Variants of a minibinder against SarZ

The target is the HTH-type transcriptional regulator SarZ.

Target sequence: MDPKINEINGYLVSIFNDVLMIEERTLQTSQFKDVSIKEMHTIDAIGMYQEHTTSEVAKKLGITVGTLTVSVNNLVRKGYVNRVRSEKDRRVVKLALTKKGRLLYRLHDKFHRDMVRETLTEMSEEEAEVLMKGLLNLHSFLERTKEQLPE

Starting binder: GKEEDIAALSAILAKLQKLKSEFDNSRVAKSHPKHGIQIRFNIQLAELIIEDLEDENDDTGETEEQDARLVSDLLAFLEAHFEKYKAQFKRMLQ

Backbone model:
Amino acid sequence: MDPKINEINGYLVSIFNDVLMIEERTLQTSQFKDVSIKEMHTIDAIGMYQEHTTSEVAKKLGITVGTLTVSVNNLVRKGYVNRVRSEKDRRVVKLALTKKGRLLYRLHDKFHRDMVRETLTEMSEEEAEVLMKGLLNLHSFLERTKEQLPE
Amino acid sequence: GKEEDIAALSAILAKLQKLKSEFDNSRVAKSHPKHGIQIRFNIQLAELIIEDLEDENDDTGETEEQDARLVSDLLAFLEAHFEKYKAQFKRMLQ
């Protein structure tokens, strides 16, 4: 039991750091090198097929509207994001990905899905269900913890 | 044009796929995992661009000039990186 916890913790820390490092280096060596990891996460939060207000995206990311606005301004200038006024209420501005933004989103999503597929290779359905249960437990803990953070 | 862009992208995709297969089956693949990841990324990029060009759906209002410039830049990137990865692989085998 205790050795298992230590081993799982070691992998968890390593995976978190490695995923972030690989994502960053992949962007920096690509045609999308003008996009930071934070900006990539903004693109992820905006999503492929939805139009969200700046406030909705900021809430999804757990950051202030002011902080998000800086990221969005850069992404609009770089050609990844458009601001779209609502026809119903022209005071409402929504965020949407451009074709370039959607291409980057799909590439990032495909990379992550391929990583999951590799993880599940040589696992039985039962083993994959156990892994998913563990991930759901971790996700639930992190969601509760985020709600308790100051700010 | 669009058809010429798809043909060029398909050609570089085939080259990248062949390089990836040769690398994966080589003695240096396990000691150089970063190299394989980089080639795979370029394969995925080429595939997604081809899918977008074959898709007749409308865009978010981008001009044909913007789309052409995006494709041209990405094709040049893929070709340059193919030559880079091929040369690196040869050096690893020496």
């Amino acid at each position: 039991m205790d050795p298992k916890i230590n081993e799982i913790n070691g992998y968890l820390v390593s995976i978190f750091n490695d995923v972030l490092m690989i994502e960053e280096r992949t962007l920096q060596t690509s045609q999308f090198k003008d996009v930071s990891i934070k900006e990539m996460h903004t693109i992820d939060a905006i999503g492929m097929y939805q139009e969200h207000t700046t406030s909705e995206v900021a809430k999804k990311l757990g950051i202030t509207v002011g902080t998000l606005t800086v990221s969005v301004n850069n992404l609009v200038r770089k050609g990844y994001v458009n601001r779209v006024r609502s026809e119903k209420d022209r005071r409402v501005v929504k965020l949407a990905l451009t074709k370039k933004g959607r291409l980057l989103y799909r590439l990032h999503d495909k990379f992550h899905r391929d990583m999951v597929r590799e993880t599940l290779t040589e696992m039985s359905e039962e083993e994959a269900e156990v892994l998913m249960k563990g991930l759901l437990n971790l996700h639930s803990f992190l969601e509760r913890t985020k709600e308790q953070l100051p700010e | 044009g669009k058809e010429e862009d798809i043909a060029a992208l398909s050609a570089i995709l085939a080259k990248l796929q062949k390089l990836k297969s040769e690398f994966d089956n080589s003695r240096v693949a396990k000691s150089h995992p970063k190299h394989g990841i980089q080639i795979r990324f370029n394969i995925q990029l080429a595939e997604l661009i081809i899918e977008d060009l074959e898709d007749e759906n409308d865009d978010t209002g981008e001009t044909e000039e913007q789309d052409a410039r995006l494709v041209s830049d990405l094709l040049a990137f893929l070709e340059a990186h193919f030559e880079k990865y091929k040369a690196q692989f040869k050096r690893m085998l020496q």

All structures and effects on binding described here are computed predictions, not measurements.

1. Leu45Asp and Asp59Glu are applied to the starting binder, the first reference. Leu45, in helix 2, rests against target Phe32, while the loop residue Asp59 has no lasting partner. Predicted binding is reduced, and both mutations are dropped. The variant cannot be placed reliably on the target. A charge beside an aromatic ring is a plausible cause, although the two mutations are not separated.

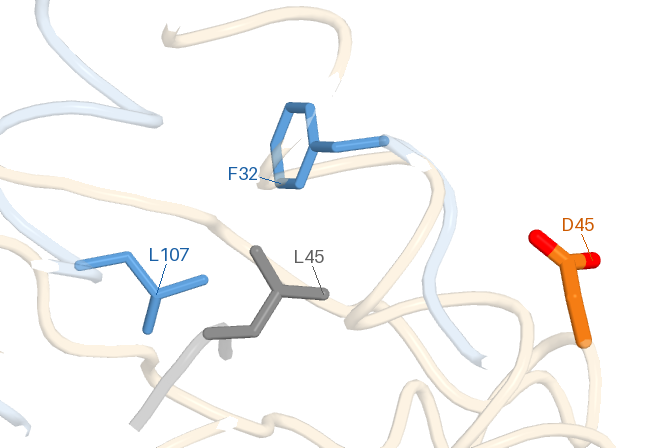
Leu45Asp near target Phe32 and Leu107, overlaid on the earlier pose, with the old side chain gray, the new one orange and target residues blue. Dashes in these pictures mark polar contacts in a single prediction; the discussion ignores those that don't recur across predictions.

2. Phe41Tyr and Gln44Asn both alter helix 2. Phe41 touches target Thr26, Ser30 and Leu107, and Gln44 lies against target Lys110 while hydrogen bonding to Asp114. Predicted affinity increases greatly, and this variant becomes the reference. The new residues keep the same partners, and binder Leu45 now reaches target Leu107. The helix may sit more snugly, but neither mutation can be credited alone.

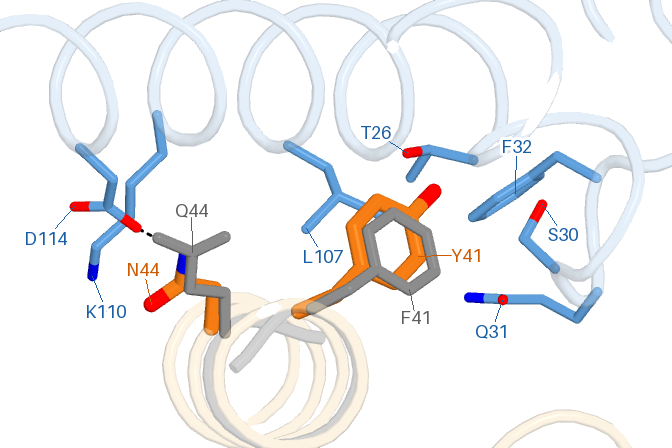
Phe41Tyr and Gln44Asn with target Thr26, Ser30, Leu107, Lys110 and Asp114.

3. Leu48Asp replaces a helix 2 leucine that lies across target Arg106 and Leu107. The mutation is predicted to be very harmful. Aspartate retains only Arg106, and despite new contacts elsewhere, binder Arg40 and Asn44 lose interactions with target Asp114. A short, charged group is probably a poor substitute for hydrocarbon beside Leu107, even with an arginine nearby.

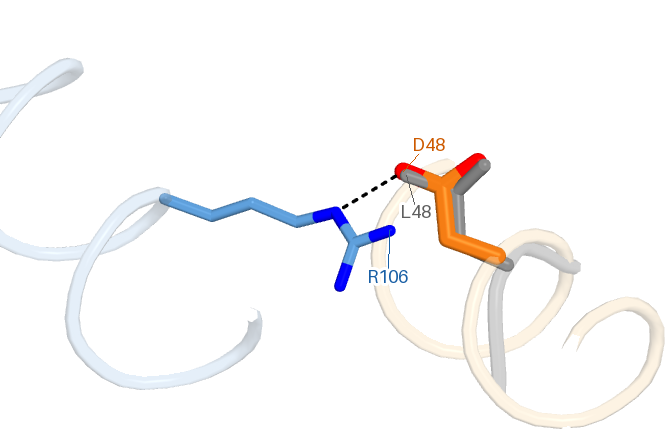
Leu48Asp beside target Arg106, with the old binder overlaid on the new pose.

4. Asp52Met, in helix 2, exchanges a residue that forms a salt bridge with target Arg106. Predicted binding is stronger, and the mutation joins the reference. Methionine only grazes target Lys99, but hydrogen bonds appear from binder Tyr41 to target Ser30 and from binder Thr60 to the Lys99 backbone. The benefit may be indirect, and the salt bridge may have done little to repay the cost of shedding water.

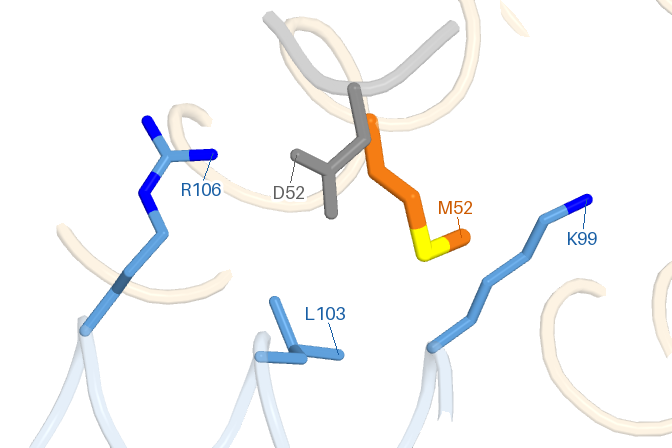
Asp52Met with target Lys99, Leu103 and Arg106.

5. Glu62Asp shortens a loop residue that touches target Thr98 and Lys99. The variant is inferior by the score. Aspartate stays on Lys99 and hydrogen bonds to its backbone, but leaves Thr98. Binder Thr60 loses its own bond to that backbone, and binder Asn44 its bond to target Asp114. In this reference, the shorter reach may unsettle other contacts.

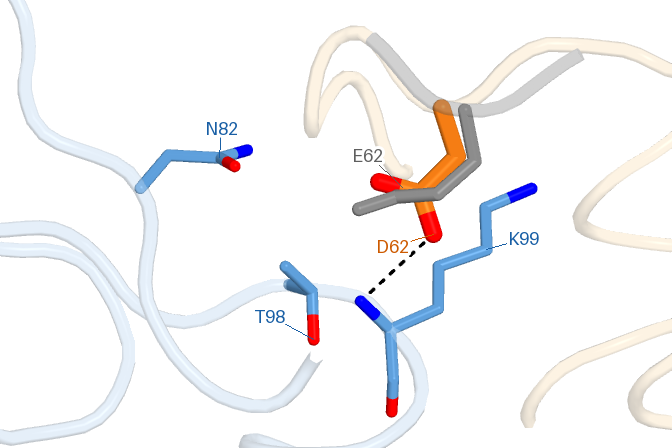
Glu62Asp with target Asn82, Thr98 and Lys99.

6. Asp58Gln is paired with Leu70Gln. In the loop, Asp58 touches target Lys99 and forms a salt bridge with Arg102; in helix 3, Leu70 leans on target Lys100. Predicted binding is much weaker. Gln58 merely brushes Arg102, as Gln70 does Lys99, and binder Leu45 and Ile49 part from target Phe32 and Leu103, respectively. The lost charge pair, the lost nonpolar packing or both could be responsible.

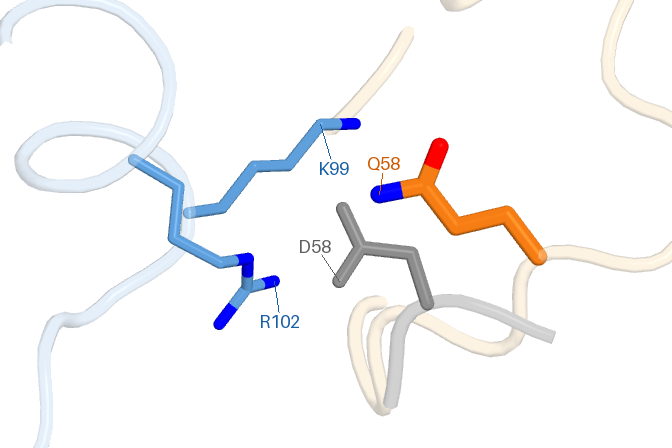
Asp58Gln with target Lys99 and Arg102.

7. Leu48Ile puts an isomer in place of the leucine on target Arg106 and Leu107. Predicted affinity decreases. Isoleucine keeps both partners and adds target Leu103 and Lys110, yet binder Tyr41, Leu45 and Glu51 lose interactions with target Ser30, Phe32 and Arg106, respectively. Branching nearer the backbone may shift the helix, so that a local gain is paid for elsewhere.

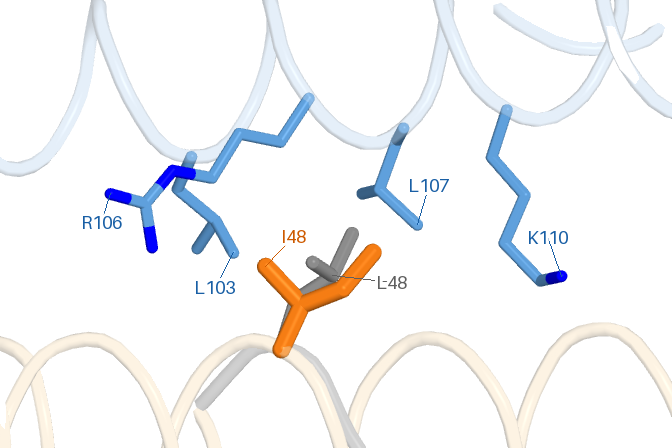
Leu48Ile with target Leu103, Arg106, Leu107 and Lys110.

8. Thr60Gln and Glu62Asp change the loop together. Thr60 touches target Thr98 and Arg102, hydrogen bonds to the Lys99 backbone and uses its own backbone to bond with Asn82. Glu62 meets target Thr98 and Lys99. Predicted binding is sharply reduced. Gln60 only skims target Tyr49, Asn82 and Arg102, although Asp62 bonds to the Lys99 backbone and pairs with Arg102. Glu62Asp alone costs less, which suggests that the compact threonine and its hydrogen bonds matter.

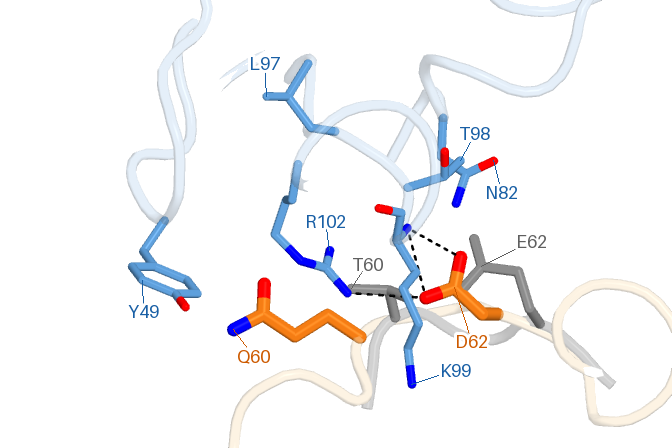
Thr60Gln and Glu62Asp with target Tyr49, Asn82, Thr98, Lys99 and Arg102.

9. Asn44Phe places an aromatic ring where asparagine touches target Lys110 and hydrogen bonds to Asp114. By the score, the result is far inferior. Phenylalanine still meets Lys110 but cannot make the hydrogen bond, and binder Leu45 leaves target Leu107. A new salt bridge from binder Arg40 to Asp114 does not compensate. This site between charged residues appears to suit a small polar side chain.

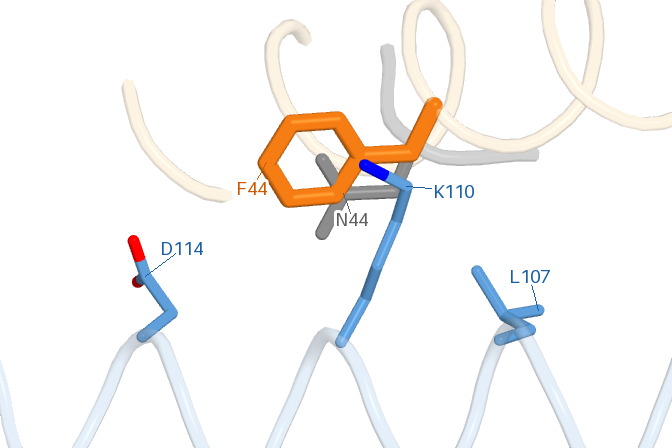
Asn44Phe with target Leu107, Lys110 and Asp114.

10. Tyr41His changes the ring that contacts target Thr26, Ser30 and Leu107 and hydrogen bonds to Ser30. Predicted binding is weaker. Histidine holds only Leu107, and binder Asn44, Leu45 and Glu51 each give up an interaction. In this reference, the smaller and more polar ring probably covers too little surface to steady helix 2.

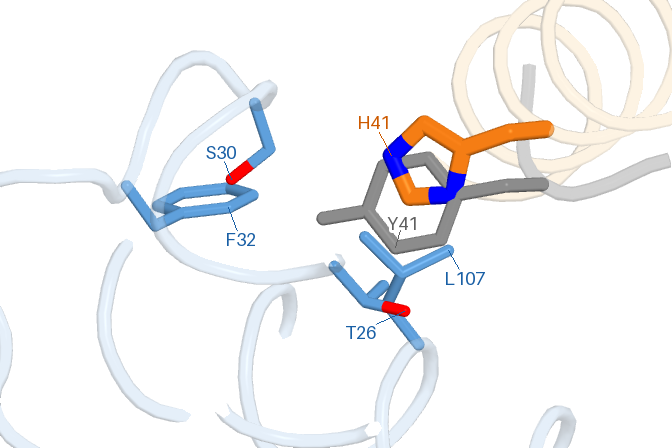
Tyr41His with target Thr26, Ser30, Phe32 and Leu107.

11. Leu45Phe enlarges a residue nestled among target Phe32, Leu103 and Leu107. This mutation is predicted to be harmful. The ring keeps Phe32 and Leu103 but trades Leu107 for target Gln31, while binder Tyr41 loses target Thr26 and Ser30. The added bulk likely displaces the tyrosine, one helical turn away.

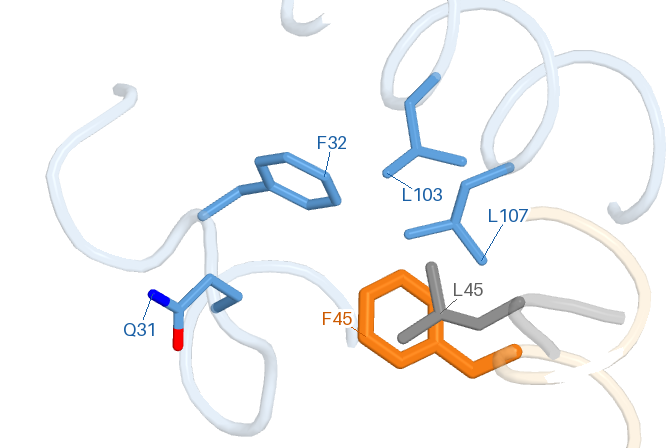
Leu45Phe with target Gln31, Phe32, Leu103 and Leu107.

12. Asn44Gln is combined with Leu74Tyr. Asn44 engages target Lys110 and Asp114, and Leu74, in helix 3, touches target Gln31. Predicted affinity decreases steeply. Gln44 keeps both interactions, and Tyr74 adds target Phe32 and Leu103, but binder Leu45 loses target Leu107. That contact appeared when Asn44 arrived in trial 2, hinting that length at position 44 matters, though crowding by the tyrosine is also possible.

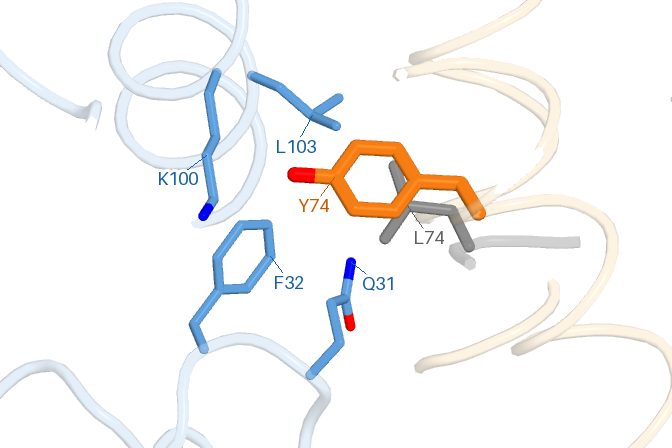
Leu74Tyr with target Gln31, Phe32, Lys100 and Leu103.

13. Lys34Phe alters a helix 2 residue that has no consistent contact in the reference and lay near the like-charged target Arg25 in the starting binder. Predicted binding is greatly improved, making this the new reference. Phenylalanine settles against target Ile22 and Arg25. Binder Ile37 and Tyr41 reach target Phe111, and binder Gln38 hydrogen bonds to target Thr29, although Tyr41 loses its bond to Ser30. Replacing a positive charge with a nonpolar ring probably anchors this end of the helix.

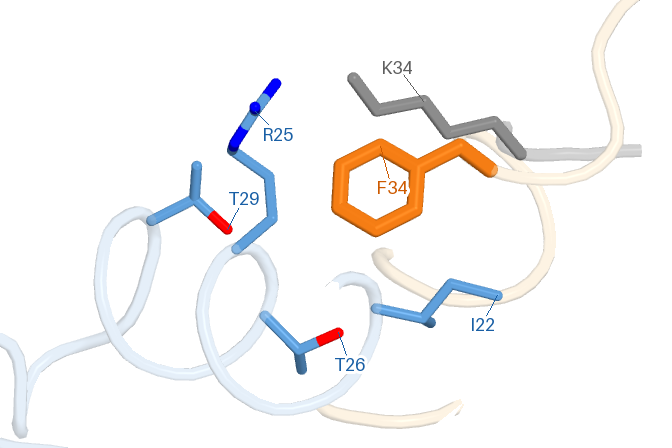
Lys34Phe with target Ile22, Arg25, Thr26 and Thr29.

14. Tyr41His is tried on the new reference, where tyrosine touches target Thr26, Ser30, Leu107 and Phe111. Predicted binding is essentially unchanged, and tyrosine stays. Histidine retains Thr26 and Leu107, without the losses elsewhere seen in trial 10. With Phe34 holding the helix, less may depend on this ring.

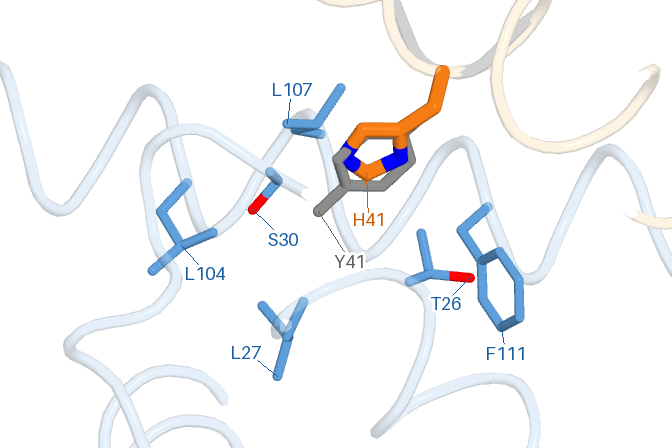
Tyr41His with target Thr26, Ser30, Leu107 and Phe111.

15. Glu62Asp is repeated, with the glutamate now touching target Thr98 and Lys99 and hydrogen bonding to the Lys99 backbone. The mutation is predicted to be harmless, but is not adopted. Aspartate preserves both Lys99 interactions and loses Thr98, while binder Asp59 gains a salt bridge with target Arg102. Compared with trial 5, a better anchored interface may absorb the shortening more easily.

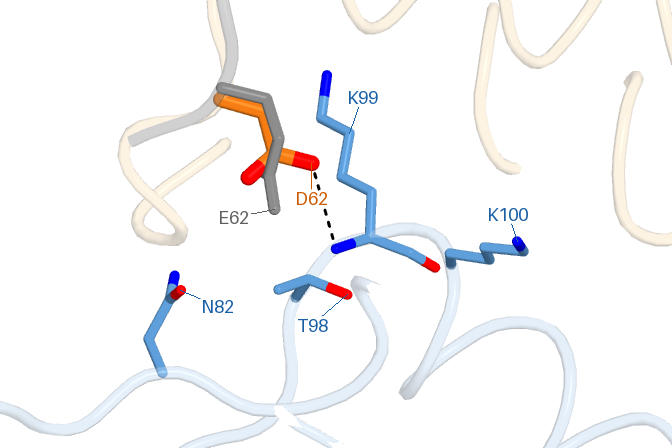
Glu62Asp with target Asn82, Thr98, Lys99 and Lys100.

16. Asp58Ala trims the loop residue that touches target Lys99 and pairs with Arg102. Predicted affinity stays about level, and the reference stands. Alanine forms no salt bridge and scarcely reaches Lys99, so the charge pair seems dispensable here. This points toward Leu70Gln as the cause in trial 6, though both the reference and the replacement at position 58 differ.

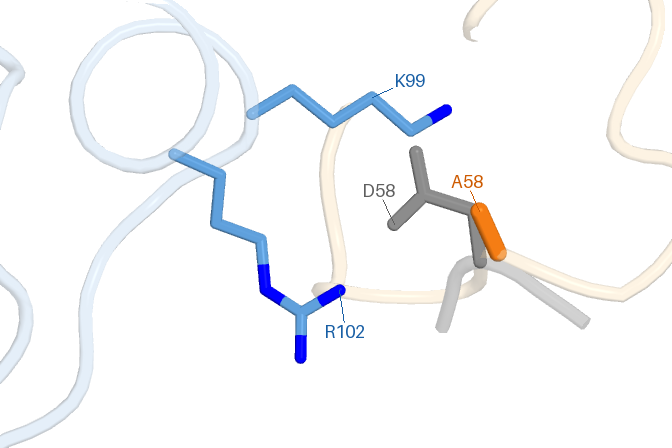
Asp58Ala with target Lys99 and Arg102.

17. Arg40Lys swaps the basic residue of helix 2 that rests on target Asp114. The variant is about equal by the score, and arginine is retained. Lysine keeps the contact and adds a salt bridge to Asp114, but approaches the positive target Arg117, and binder Glu51 loses its pairing with target Arg106. These effects may roughly cancel.

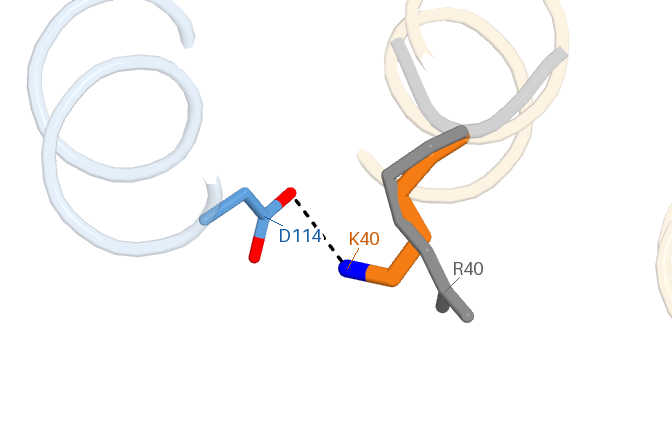
Arg40Lys with target Asp114.

The best design overall is the variant from trial 13. It carries Lys34Phe, Phe41Tyr, Gln44Asn and Asp52Met, its interface is confidently modelled, and its predicted binding is much stronger than that of the starting binder.

Final binder: GKEEDIAALSAILAKLQKLKSEFDNSRVAKSHPFHGIQIRYNINLAELIIEMLEDENDDTGETEEQDARLVSDLLAFLEAHFEKYKAQFKRMLQ

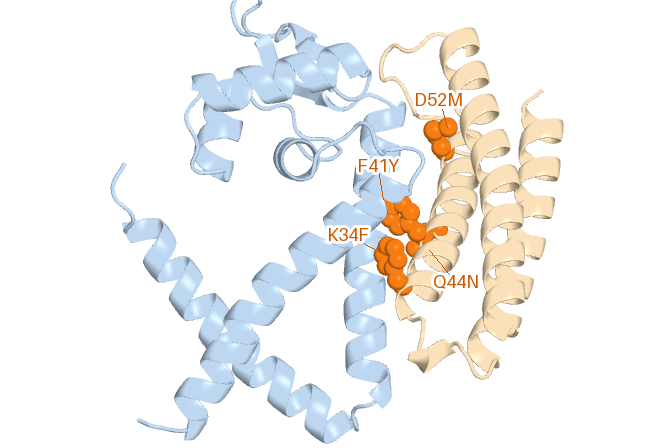
The final complex, with the target pale blue, the binder pale orange and the side chains that differ from the start as orange spheres.

The predictions favor a binder whose helix 2 lays well-fitted, largely nonpolar side chains along SarZ. Phe34 covers target Ile22 and Arg25, Tyr41 spans target Thr26, Ser30, Leu107 and Phe111, and Leu45 and Leu48 meet the patch around target Leu107. Among them, position 44 is best served by a small polar residue, asparagine, that bonds to target Asp114. Methionine is preferred to aspartate at 52, despite making little contact. Beyond this helix, paired mutations tentatively support a hydrogen-bonding threonine at 60 and leucines at 70 and 74.

With Phe34 present, the predictions tolerate histidine at 41, aspartate at 62, alanine at 58 or lysine at 40, each tried singly. They disfavor lysine at 34, phenylalanine at 44 or 45, aspartate or isoleucine at 48, and probably a charge at 45. On this surface, side chains of the appropriate size and polarity along helix 2 appear to count for more than extra salt bridges.